Researcher: A loop valine, just after a pair of arginines, marks this otherwise mostly helical site on a DNA-binding GntR family transcriptional regulator from Actinomycetes.

The target sequence is: MDALVHELRESILDGRLPGGTSLPESEVAGRYEVARPTARAAIERLVSQGLLTRGTHKTARVPVFDAADVADLYLTRAVLESQVMRELARRRRVPPDALAAQEEIRAAGTDWTTAIVEPDVRFHRALVDALGSPRLSRAHGALMAEMRLCMAQVQAFRLLRAAEIADEHDAILAAVAAGDPDRAEAALDHHLDRARHELVGHLS

The starting minibinder is: SEEALRLYEAGRAAWRAGDRERLVDLYRQSRELRERSGSPAARAVSLMDVDVDELSDGEEGDNQLARILVTFRAAAKL

Computed backbone of the complex, before any changes:
């Protein structure tokens, strides 16, 4: 089951299963040569993670994100992440995993590629996880799984330049290293608000 | 400055390689350059400084090294 969930998740995130694709249990079971209860459990796990949606139909589908969905995702991120940034700054806690992810983003330079989506998600996940709250990490992790899919589907890499993202991340890390909670919160809010504005504007 | 940028690039390579001693040595050199400047921007970066004589082991040490690299990069932008 874990291997099936992993393969389906990768197919969703890399666009091999595009937005709106229907995933009937019988087709998944047939295609991946697993028992139907195994396919159902994998689909249910992906629904709980936000990578599939189930409307009034019984059949799960890959979500399609509109401007309202994007705005809601960024609002929710700002609420959770702003307070984390303040607390990390109070502690001057710069997580090494956030810095490693930042290095990957900067190494992408000006190349247009979905390759920046994963390290961008890891950057924000590393910051939140550094607070040491398992419940917050779990909730934020589910939110970021949806955000990852959203960024891939709306082709965020065509709207948000890696160099600009990297500079905004540097501003967050510098504020945290300086122990300045107000500056860290403002840098995060600016970063998320710019991304929201670009993506919502594109979808409108 | 070009010298601060060169030190940062070498420090970044040392950090990726896990070479703590070299990273700390390069950081001290960068700090010396900033101290000679005395500019308001250099003083602002100095507020971010890590006491490299008090580095911890383990997770806290890894956090301190990450702070060092962030400070290093800020200095390179001067």

How do they meet?

Modeller: All structures and binding outcomes here are computed predictions, not measurements. The binder has 78 residues, so every higher number belongs to the target. Binder helix 4 runs from the target's R92, R93 and V94 loop past L99 and L173 to D170. Helix 1 meets L99, A100 and E103, and helix 3 rests on a patch of target alanines.

Researcher: What do D62A and A66F do in helix 4?

Modeller: The variant is predicted to bind far worse. D62 only grazes P96, while A66 nestles against V94 and P96, where phenylalanine may not fit. No reliable placement emerges, and the starting design remains our template for further mutations.

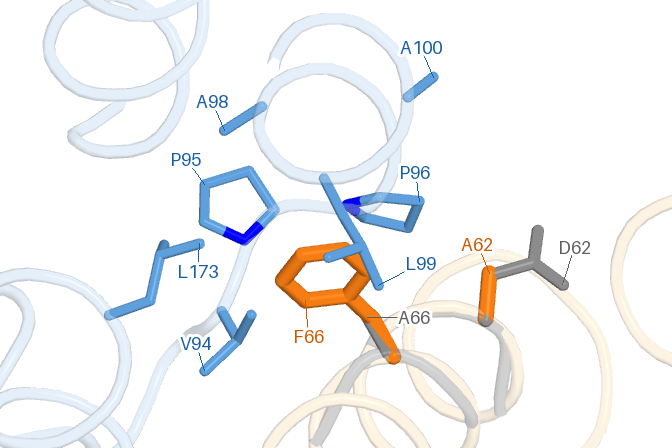
A66F and D62A are overlaid on the earlier pose near target V94, P96 and L99, with old side chains gray, new ones orange and target residues blue. Dashes in these pictures mark polar contacts in a single prediction; only those that persist from model to model count as bonds in the text.

Researcher: What about S30D in helix 2 with D57E in a loop?

Modeller: Predicted binding is improved, and both join the template. Neither position holds a target contact before or after. Binder Y8 gains a hydrogen bond to E103, but how the mutations bring that about is unclear.

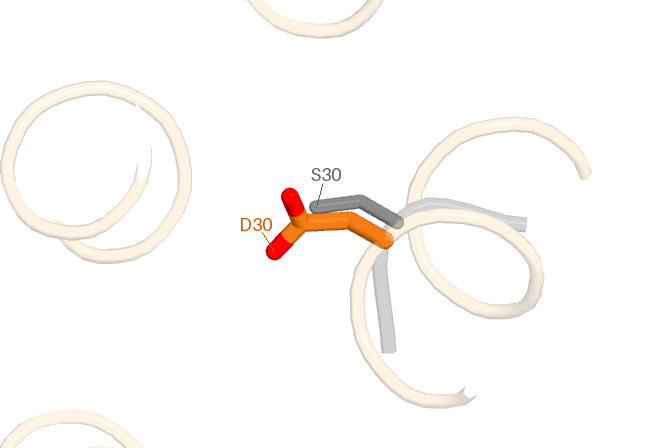
S30D is shown with no target residue nearby.

Researcher: And R12N in helix 1, with A66M and K77Q in helix 4?

Modeller: That comes out far behind in the prediction, with no dependable pose. Neutral amides cannot replace the salt bridges from R12 to E103 and K77 to D170, and methionine may crowd V94 and P96. Any of these could be responsible.

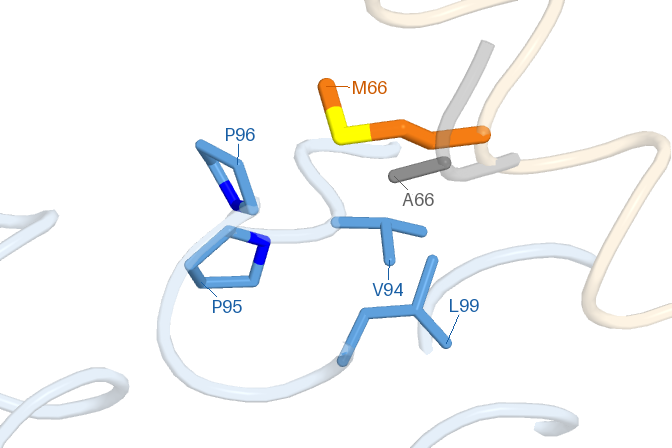
A66M appears beside target V94, P95, P96 and L99.

Researcher: How does A66V fare with V70S, a turn further along?

Modeller: It is much less likely to bind, by the model, and its placement is uncertain. Branched valine may be too wide beside V94, while polar serine probably gives up V70's hydrophobic packing against L173.

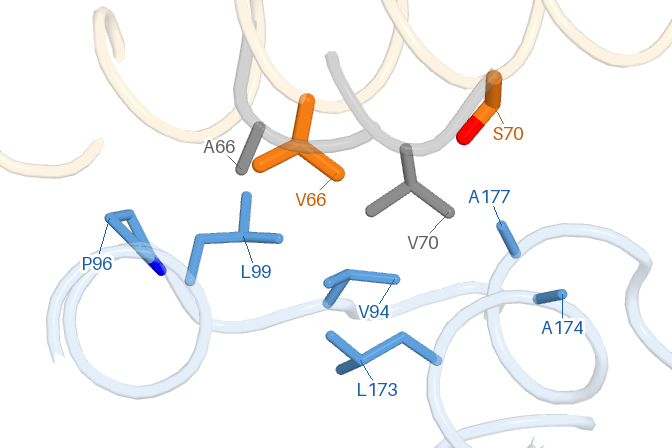
A66V and V70S are shown with target V94, P96, L99 and L173.

Researcher: What happens with D25R in helix 2?

Modeller: It is expected to enhance affinity and is carried forward. Neither side chain steadily touches the target, so contacts don't explain why this charge reversal helps.

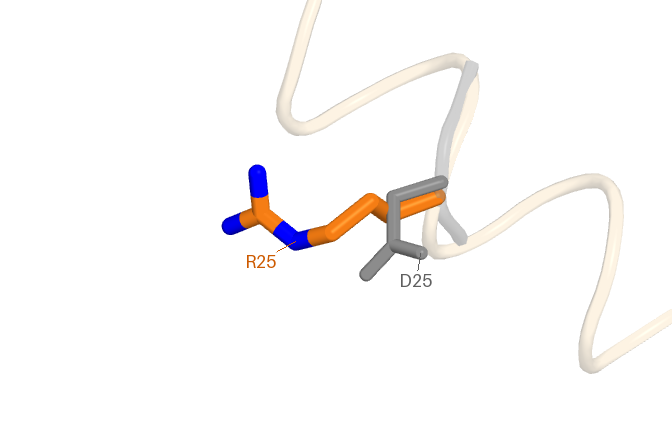
D25R is shown without any neighbouring target residue.

Researcher: And N63D in helix 4?

Modeller: Predicted binding is sharply reduced. Aspartate still lies against R93 and even adds a salt bridge to it. However, it lacks the amide donor that lets asparagine hydrogen-bond to the target backbone, as N63 does with V94 in the starting design. Burying a charge there may also be costly.

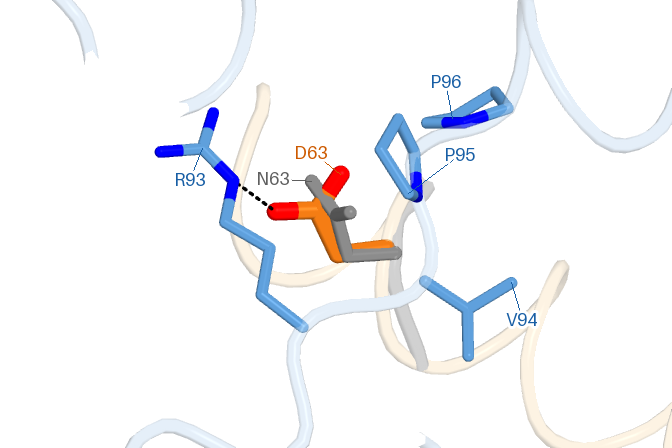
N63D sits beside target R93, V94, P95 and P96.

Researcher: Suppose L47E in helix 3 comes with A66S and F72M in helix 4?

Modeller: This variant comes out ahead in the prediction and becomes the template. S66 stays against V94 and hydrogen-bonds to its backbone. E47 loses L47's backbone hydrogen bond to R92, and position 72 remains out of contact. Elsewhere, Y8 gains a hydrogen bond to R106, as does N63 to the R92 backbone. No single mutation can take the credit.

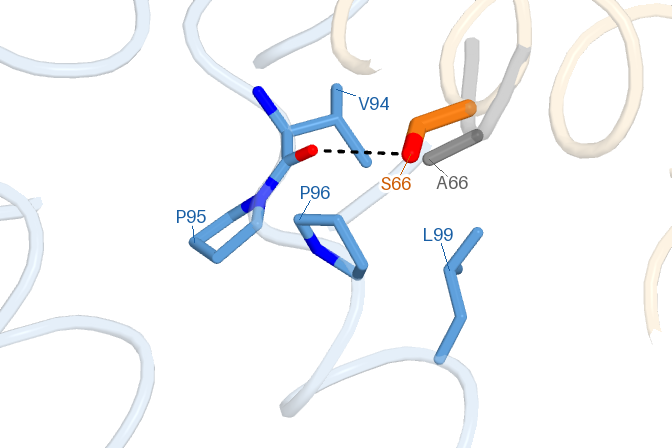
A66S is drawn with target V94, P95, P96 and L99.

Researcher: What of R12K with N63H?

Modeller: The pair is expected to reduce affinity. K12 keeps the E103 salt bridge, but H63 trades hydrogen bonds to the R92 and V94 backbone for one to R93. S66's hydrogen bond also goes, as do the links from Y8 to R106 and K77 to D167. A new salt bridge from E60 to R93 apparently cannot compensate.

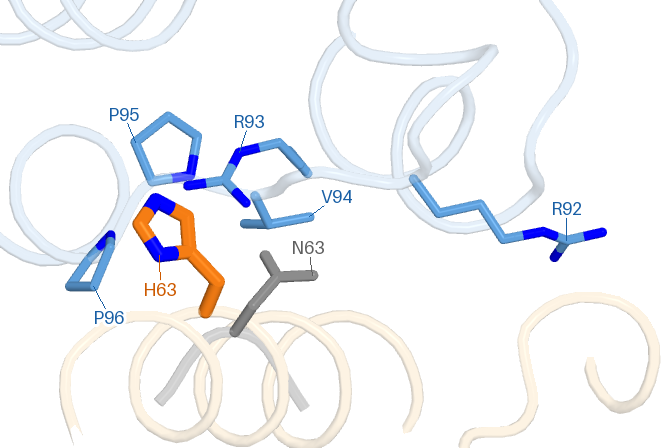
N63H is shown along target residues R92 to P96.

Researcher: And R16K in helix 1?

Modeller: Predicted binding is essentially unchanged, so the template stays. Lysine drops R16's salt bridge to E103, suggesting that this pairing is dispensable.

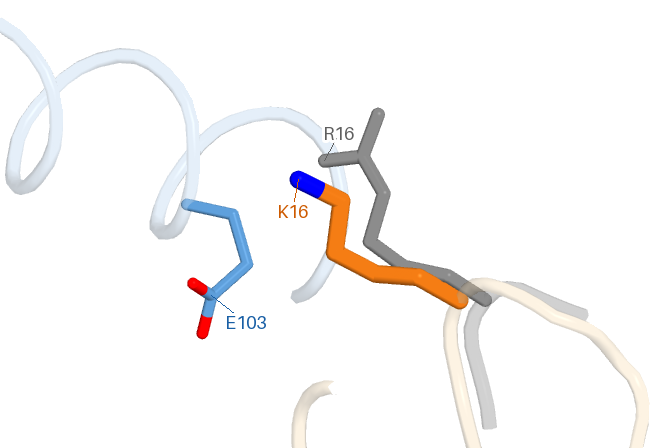
R16K is shown with target E103.

Researcher: What if E57D and S66A restore the starting residues?

Modeller: The variant comes out about level in the prediction and is not kept. Position 57 stays off the target. Alanine loses the V94 hydrogen bond but fits against V94 and P96, so small size may matter more than the hydroxyl.

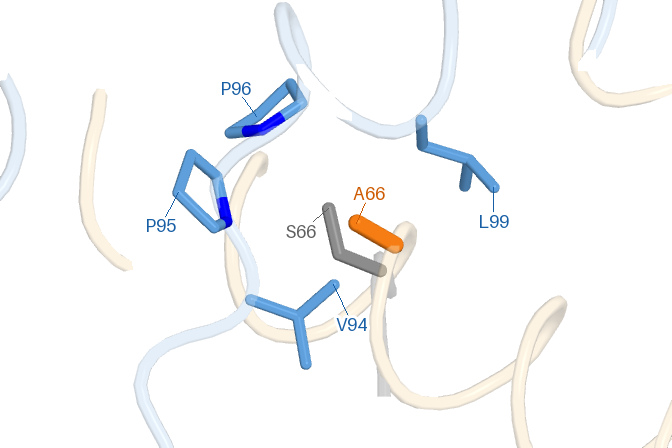
S66A appears next to target V94, P95, P96 and L99.

Researcher: How about S37A in helix 2 with S66E?

Modeller: It is predicted to bind much worse, and no convincing complex forms. S37 has no lasting target contact, so I suspect the glutamate, which puts a long, charged side chain where serine meets the V94 backbone.

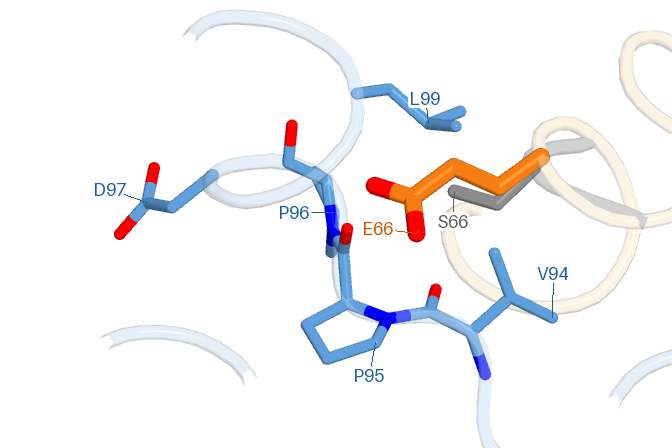
S66E is overlaid on the earlier pose near target V94, P96, D97 and L99.

Researcher: And A13D in helix 1 with E35R in helix 2?

Modeller: This variant is more likely to bind, by the model, and both mutations enter the template. Neither position engages the target before or after, and R12 actually loses its E103 salt bridge, so the contacts leave the gain unexplained.

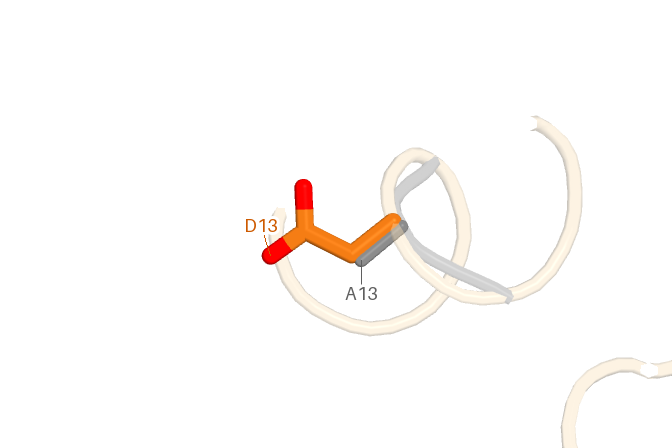
A13D is drawn with no target residue in range.

Researcher: What do Y8M in helix 1 and R73P and K77Q in helix 4 do?

Modeller: They are expected to reduce affinity greatly. Y8's hydrogen bonds to E103 and R106 vanish, along with the salt bridges from R73 to D170 and from K77 to D167 and D170. Proline may also distort the helix, which would fit L69 losing touch with L99.

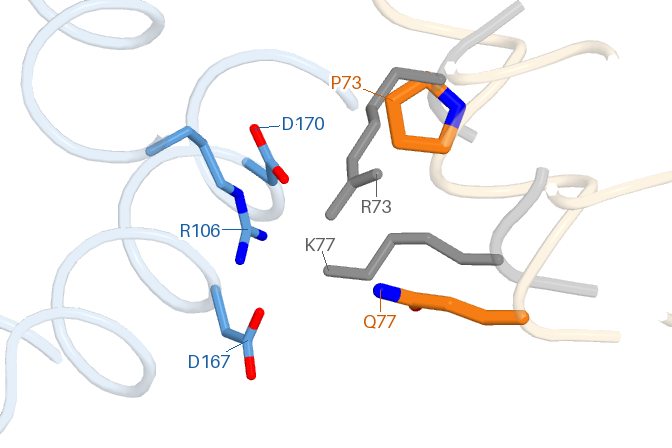
R73P and K77Q are shown with target R106, D167 and D170.

Researcher: And R67W with K77R, both in helix 4?

Modeller: The pair falls far behind in the prediction, without a trustworthy pose. R67 lies against R92 and V94 despite the nearby like charge, and a rigid tryptophan may not fit there. K77R preserves the charge facing D167 and D170, though it could still contribute.

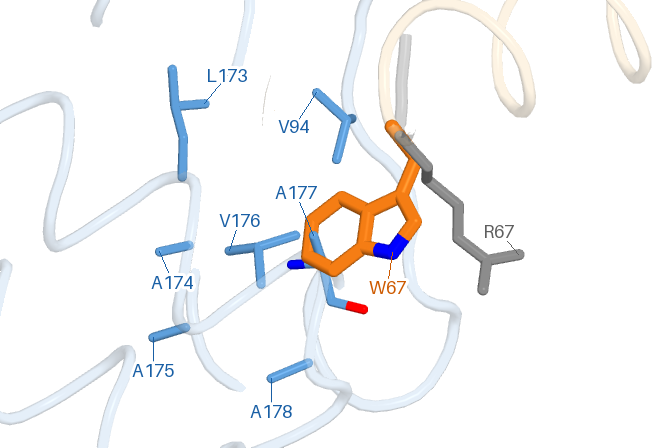
R67W is overlaid on the earlier pose near target V94, L173, A174 and A177.

Researcher: What about E21D in helix 2 with E54Q in a loop?

Modeller: Expected affinity is about the same, and neither is kept. Both positions stay outside the interface.

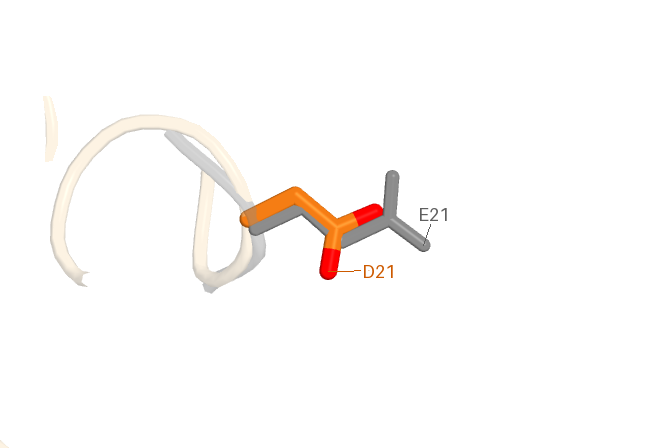
E21D appears with no target residue close by.

Researcher: How do E47L and R73A fare?

Modeller: The variant is predicted to bind worse. L47 recovers its backbone hydrogen bond to R92, but alanine loses R73's salt bridge to D170 and its packing against R106. Those losses probably outweigh the recovery.

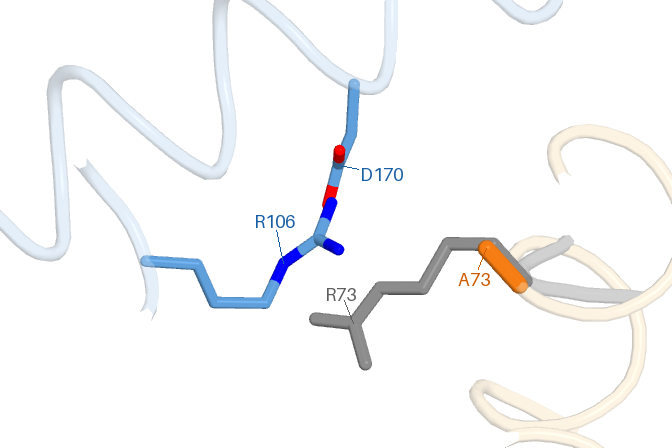
R73A is drawn with target R106 and D170.

Researcher: And E21D and S37A with the loop mutation S39T?

Modeller: Predicted binding is effectively unchanged, leaving the template as it is. None of these residues, old or new, holds on to the target.

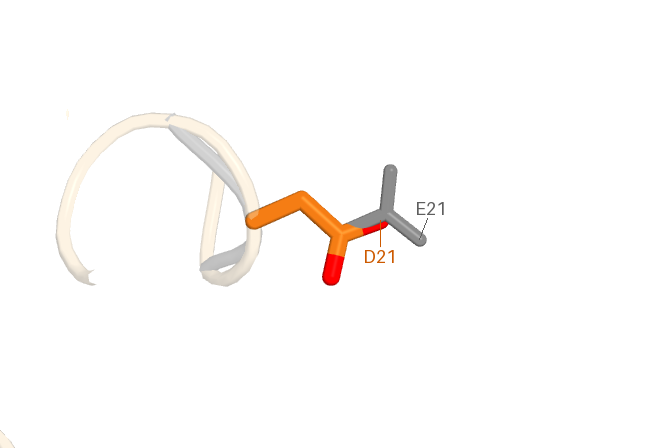
E21D is shown with no target residue near enough to draw.

Researcher: What does A75S do in helix 4?

Modeller: It roughly ties with the template in the prediction and is not adopted. Although this helix lines the interface, neither side chain at 75 makes a stable target contact.

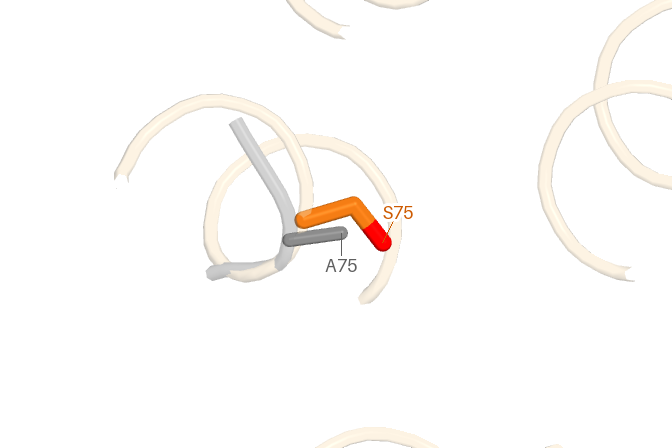
A75S is shown without nearby target residues.

Researcher: Which design is best overall?

Modeller: The template carrying A13D, D25R, S30D, E35R, L47E, D57E, A66S and F72M. It is predicted to bind far better than the start, with a confidently modelled interface.

Its sequence is: SEEALRLYEAGRDAWRAGDRERLVRLYRQDRELRRRSGSPAARAVSEMDVDVDELSEGEEGDNQLSRILVTMRAAAKL

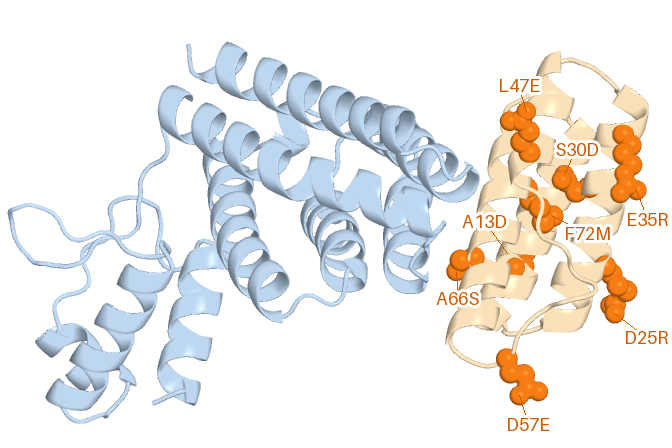
The final complex shows the target in pale blue and the binder in pale orange, with side chains changed from the start as orange spheres.

Researcher: So what does this target want from a binder?

Modeller: The predictions favor a close fit to the target's V94 loop: serine or alanine at binder position 66, asparagine at 63 for backbone hydrogen bonds, R67 alongside, and E59 paired with R93. They also favor positive side chains at 73 and 77, facing the acidic patch of D167 and D170.

The best model retains hydrophobic W15, L69 and V70 around L99, M48 against A174 and A178, and Y8 hydrogen-bonded to E103 and R106, though no variant isolates their roles. Some gains come from outside the interface and remain unexplained.

The predictions argue against larger side chains at 66 and aspartate or histidine at 63. Less certainly, since each comes with other mutations, they disfavor tryptophan at 67, serine at 70, proline at 73, and removing the positive charge opposite D170.